Mutating a nanobody against a MobA-like NTP transferase domain

The target is a MobA-like NTP transferase domain-containing protein from Micrococcales: MSTPTGAPVFHVVVLAGGRSSRLGGTPKAGLRRDGRTLVELTVDAVQGAAGVVVVGPADLAIPAGVLRTREDPPFSGPAAGIAAGLAALEALSEADWTMTLACDMPEVARAVPLLLAAARAAPEADGHIGVTPEGRRQPLVALYRTEALRAAYADQDPTNRSVRSFTHDLLLQEVTVGEDATADVDTWDDVHTFRLS

The starting binder is a nanobody of 122 residues: QVQLVESGGGVVQAGGSLRLSCAASGSDFLILKLAWYRQAPGNVRRLVAAIIILDGTINYEDSVRGRFTISRDNAENTVSLQMNSLKPEDTAIYYCNVVYMDLETGPVKPSWGQGTQVTVSS

The site combines a helical stretch of the target (A87, A88, E90, A91), the following loop (L92, S93) and a strand (L67, R68, T69). Binder residues L32, I52 and V99 gather around target A91, while binder K33 pairs with target E90 and the binder's CDR3 loop lies against the strand. Numbering is sequential along each chain, not by an antibody scheme.

All structures and binding effects here are computed predictions, not measurements. Each mutant is compared with the parent, meaning the best design so far.

Problem: Would you expect G106T, in CDR3, to destabilise the binder–target complex?

Solution: Yes, the complex is predicted to be destabilised. G106 only grazes target R68. Threonine adds a branched side chain and restricts the backbone, and the mutant cannot be placed reliably on the target. So faint an original contact does not explain the loss. The parent stays.

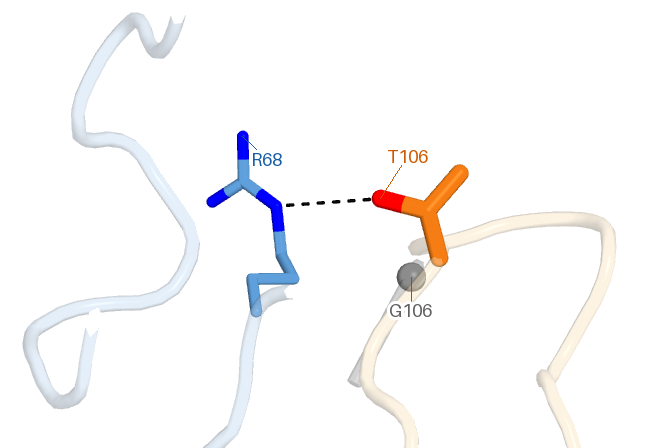
G106T beside target R68, with the old residue in gray, the new one in orange and the target's residues in blue. Here and below, any dashes link polar atoms that lie close in one sampled model; the discussion ignores those that don't recur across predictions.

Problem: State whether L32M in CDR1, together with V99M in CDR3, is favourable or unfavourable for binding.

Solution: Unfavourable, by prediction. Both original residues rest on target A91. M99 still does, but M32 only brushes A91 and L67. Binder K33 trades its salt bridge and packing with target E90 for a hydrogen bond to that residue's backbone and packing on A91. Binder Y37 loses its hydrogen bond to E90, while binder T57 gains one to target S93. The longer methionines may disturb the charge pairing, though neither can be blamed alone. Both are dropped.

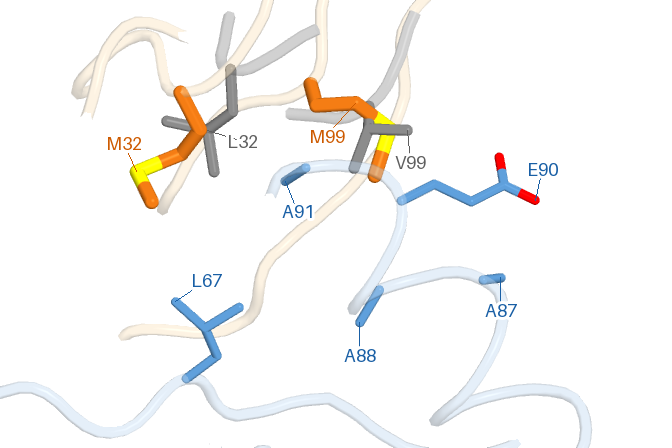
V99M and L32M with target L67, A87, A88, E90 and A91.

Problem: Does D55Q in CDR2, combined with G106F, weaken or strengthen the binder's grip on the target?

Solution: It weakens the predicted grip greatly. In the parent, D55 hydrogen-bonds to target S93 and G106 sits lightly against target R68. The mutant loses a negative charge and gains a bulky ring, and no trustworthy pose emerges to show which matters more. The parent is kept.

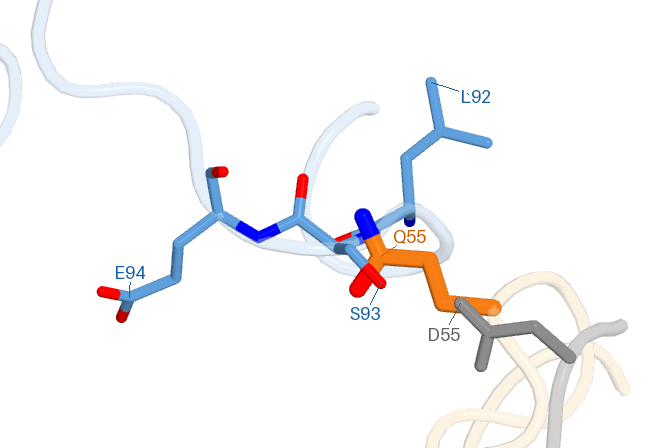
D55Q, laid onto the parent's pose, near target L92, S93 and E94.

Problem: Would you expect L32V with G106E to destabilise the complex?

Solution: Yes, the modelled complex is strongly destabilised. Valine has less reach than the leucine that meets target A91. Glutamate might look like a partner for the positive target R68, but the mutant has no dependable binding mode in which to see such a pair. Neither mutation is carried forward.

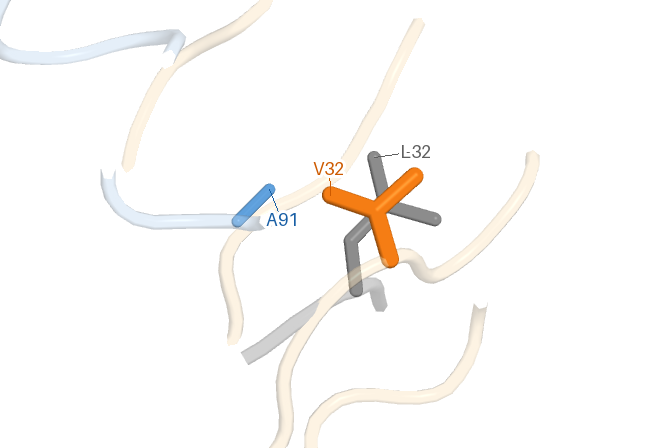
L32V next to target A91.

Problem: Is K33H, in CDR1, favourable or unfavourable for binding?

Solution: It is predicted to be very unfavourable. K33 lies against target E90 and forms a salt bridge with it. Histidine is shorter and mostly uncharged at neutral pH, and with it the binder's placement becomes uncertain. This single mutation suggests that reach, positive charge or both matter here. The parent keeps its lysine.

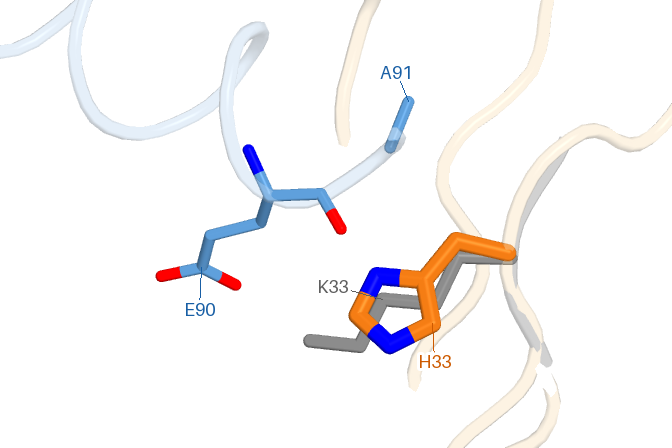
K33H, overlaid on the parent's pose, with target E90 and A91.

Problem: Could you advise whether K33Q weakens or strengthens the grip?

Solution: It weakens the computed grip sharply. Glutamine is flexible and can donate hydrogen bonds, but it cannot replace lysine's salt bridge to target E90. Again no reliable pose appears, which suggests that polarity alone is not enough. The mutant is set aside.

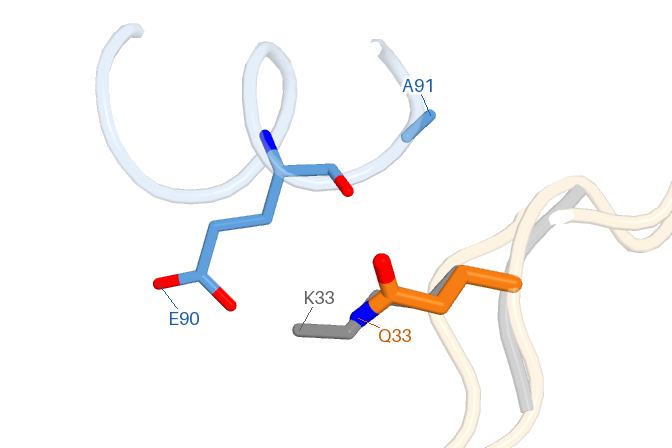
K33Q, superimposed on the parent's pose, with target E90 and A91.

Problem: Would you expect L30S and K33R, both in CDR1, to destabilise the complex?

Solution: No, the complex is predicted to be stabilised. R33 keeps the salt bridge and packing with target E90 and adds a hydrogen bond to its backbone, although binder Y37 loses its own bond to E90. Arginine's broad, charged tip is well suited to engaging side chain and backbone together. Position 30 makes no lasting target contact before or after, so R33 is the likelier cause, but the pair does not isolate it. This mutant becomes the parent.

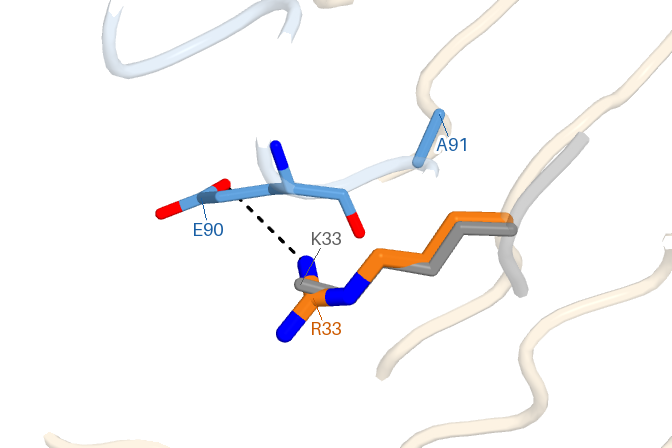
K33R facing target E90 and A91.

Problem: State whether T57S in CDR2, with G106D, is favourable or unfavourable for binding.

Solution: Strongly unfavourable, as computed. T57 only skims target S93, as G106 does target R68. Serine removes a methyl group and aspartate adds a negative charge, and the binder no longer settles convincingly on the site. These marginal contacts leave the size of the loss unexplained. The parent is unchanged.

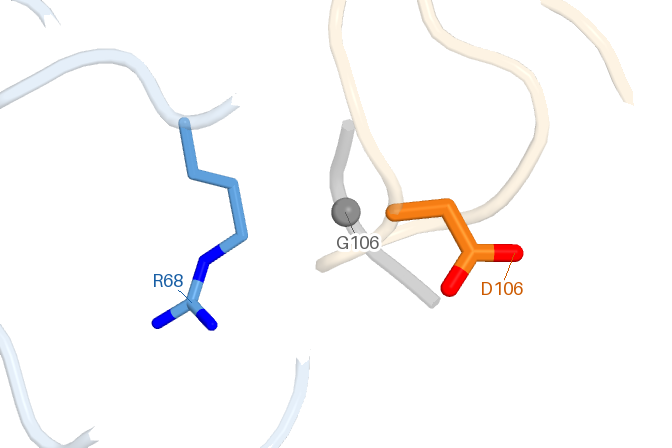
G106D beside target R68.

Problem: Do I52V and D55A, both in CDR2, weaken or strengthen the grip?

Solution: They weaken the predicted grip. I52 rests on target A91, whereas the smaller V52 meets L92 instead. A55 stays just within reach of target S93 but cannot make aspartate's side-chain hydrogen bond. Either the shifted packing or the missing bond could account for the result, and neither mutation is kept.

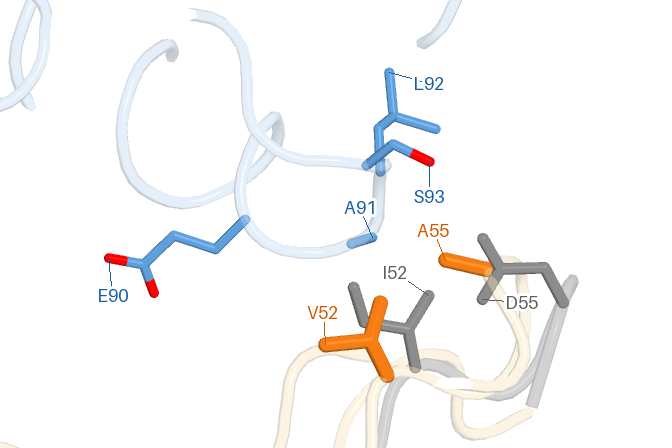
I52V and D55A with target E90, A91, L92 and S93.

Problem: Would you expect R33W with D55Q to destabilise the complex?

Solution: Yes, a large destabilisation is predicted, and the pose becomes unreliable. Tryptophan is a rigid, neutral replacement for the arginine that pairs with target E90, and glutamine alters the hydrogen-bond partner of target S93. Losing the charge at 33 fits the earlier single mutants, though D55Q may contribute. The parent stands.

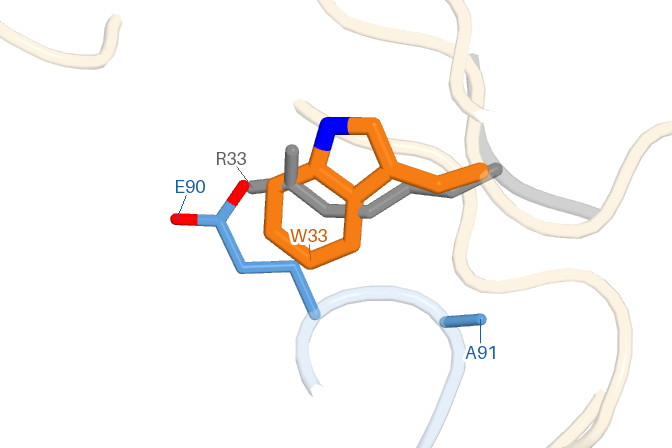
R33W, laid onto the parent's pose, with target E90 and A91.

Problem: Is P107G, in CDR3, favourable or unfavourable for binding?

Solution: It is predicted to be highly favourable. P107 lightly touches target R68 and T69, and G107 only grazes R68, so new contacts do not explain the gain. One possibility is that proline's ring constrains the backbone awkwardly beside binder V108, which hydrogen-bonds to the target strand, and that removing the ring eases the fit. P107G joins L30S and K33R in the parent.

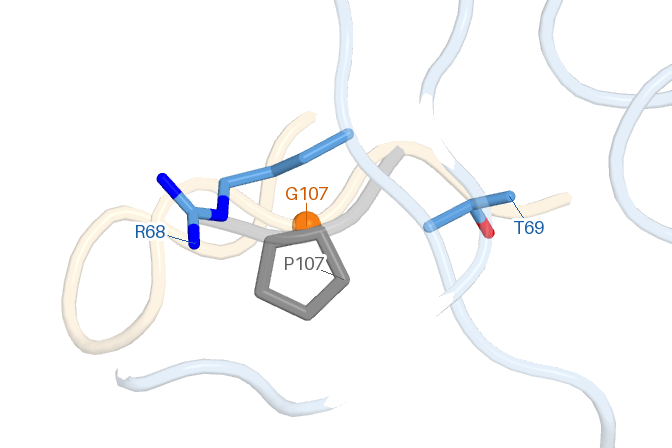
P107G alongside target R68 and T69.

Problem: Could you advise whether D102P and V108I, both in CDR3, weaken or strengthen the grip?

Solution: They weaken the modelled grip severely, leaving no credible pose. V108 makes a backbone-to-backbone hydrogen bond with target R68, uses its backbone to bond to T69, and nestles against A88. D102 has no steady contact with the target. Isoleucine might crowd a snug position, or proline might reshape the loop, and the two effects cannot be separated. Both mutations are discarded.

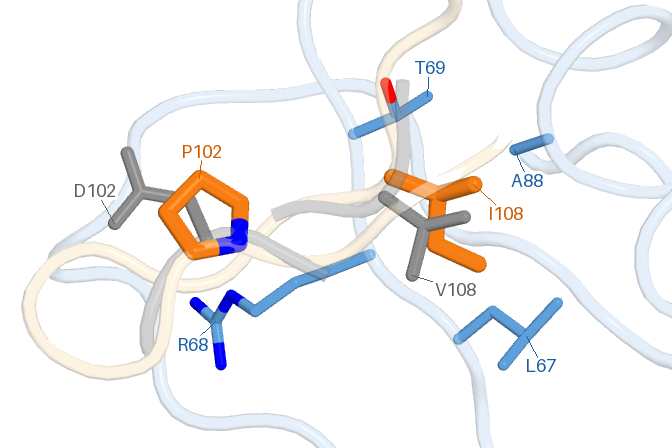
V108I and D102P, overlaid on the parent's pose, with target L67, R68, T69 and A88.

Problem: Would you expect I52L with V99L to destabilise the complex?

Solution: Yes, the complex is computed to be less stable. Position 52 brushes the target from E90 to S93 with either side chain. L99 turns valine's light contacts with target A87, A88, E90 and A91 into firm packing, but binder P110 loses its packing on A87. Closer contact at one position may come at a neighbour's expense. The parent is retained.

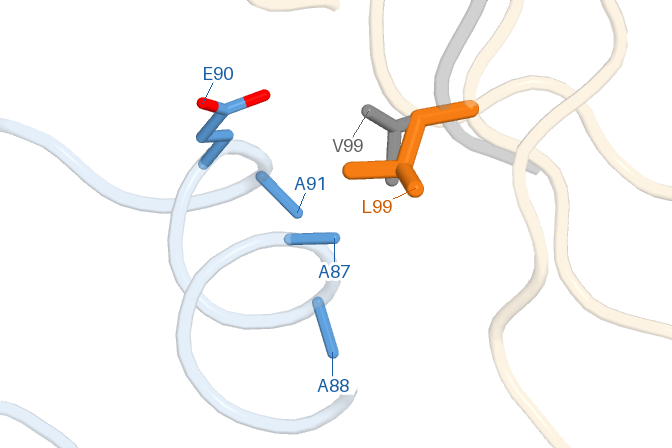
V99L against target A87, A88, E90 and A91.

Problem: State whether G106Q with G107L is favourable or unfavourable for binding.

Solution: Favourable, according to the prediction. Both glycines barely reach target R68. Now Q106 lies against R68, and L107 spreads over target A58, R68, T69 and R70. Binder V99 also gains packing on target A91, while framework residue V44 loses its packing on target D155. The new side chains plausibly cover surface that glycine leaves open, including the greasy stems of the arginines. The credit belongs to the pair, and both enter the parent.

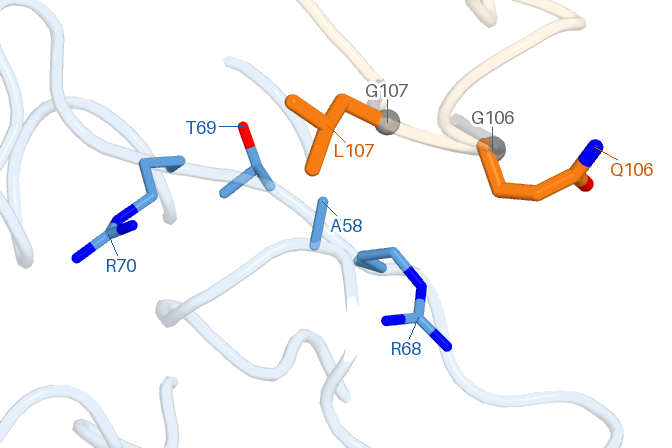
G107L and G106Q with target A58, R68, T69 and R70.

Problem: Do D55E and V99A weaken or strengthen the grip?

Solution: They weaken the predicted grip. E55 keeps the hydrogen bond to target S93, adds one to its backbone and packs against it. A99 still meets target A91, and binder I52 gains packing on target L92. These contacts do not explain the decline, though alanine buries less surface than valine and glutamate has more flexibility to lose. The parent stays.

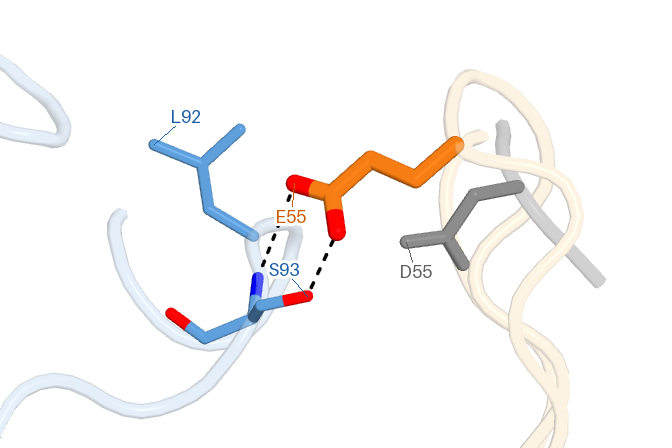
D55E near target L92 and S93.

The best design overall carries L30S, K33R, G106Q and P107L, and its predicted binding is far better than that of the start, with a confidently modelled interface.

Its sequence is: QVQLVESGGGVVQAGGSLRLSCAASGSDFSILRLAWYRQAPGNVRRLVAAIIILDGTINYEDSVRGRFTISRDNAENTVSLQMNSLKPEDTAIYYCNVVYMDLETQLVKPSWGQGTQVTVSS

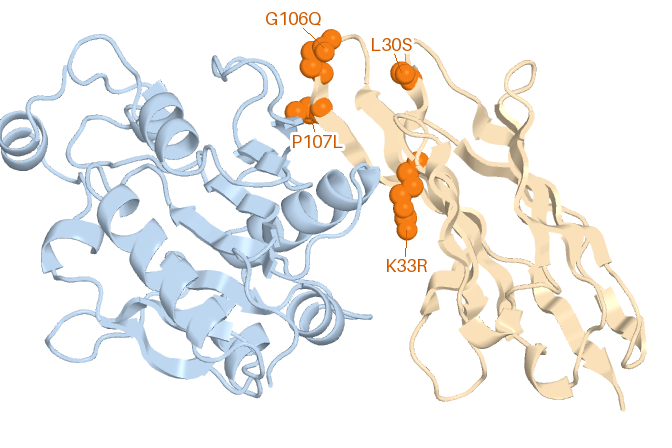
The whole final complex, with the target in pale blue, the binder in pale orange and the side chains that differ from the start as orange spheres.

Against this target, the predictions favour a long, positively charged side chain at binder position 33 to pair with target E90. The best design uses arginine, while histidine and glutamine are each very costly. Around target A91 and S93, they favour keeping the binder's medium-sized hydrophobic residues L32, I52 and V99, with D55 as a short hydrogen-bond partner. Every mutant that changes these fares worse, although each carries two mutations.

Along the target strand, the predictions favour keeping binder V108 with its backbone hydrogen bonds, and P110 supplies packing on the nearby helix. Proline at 107 is best avoided: glycine does far better, and leucine paired with glutamine at 106 does better again. That is no general licence to enlarge position 106, since threonine alone, and phenylalanine or acidic residues in double mutants, all lower predicted binding when tested beside P107.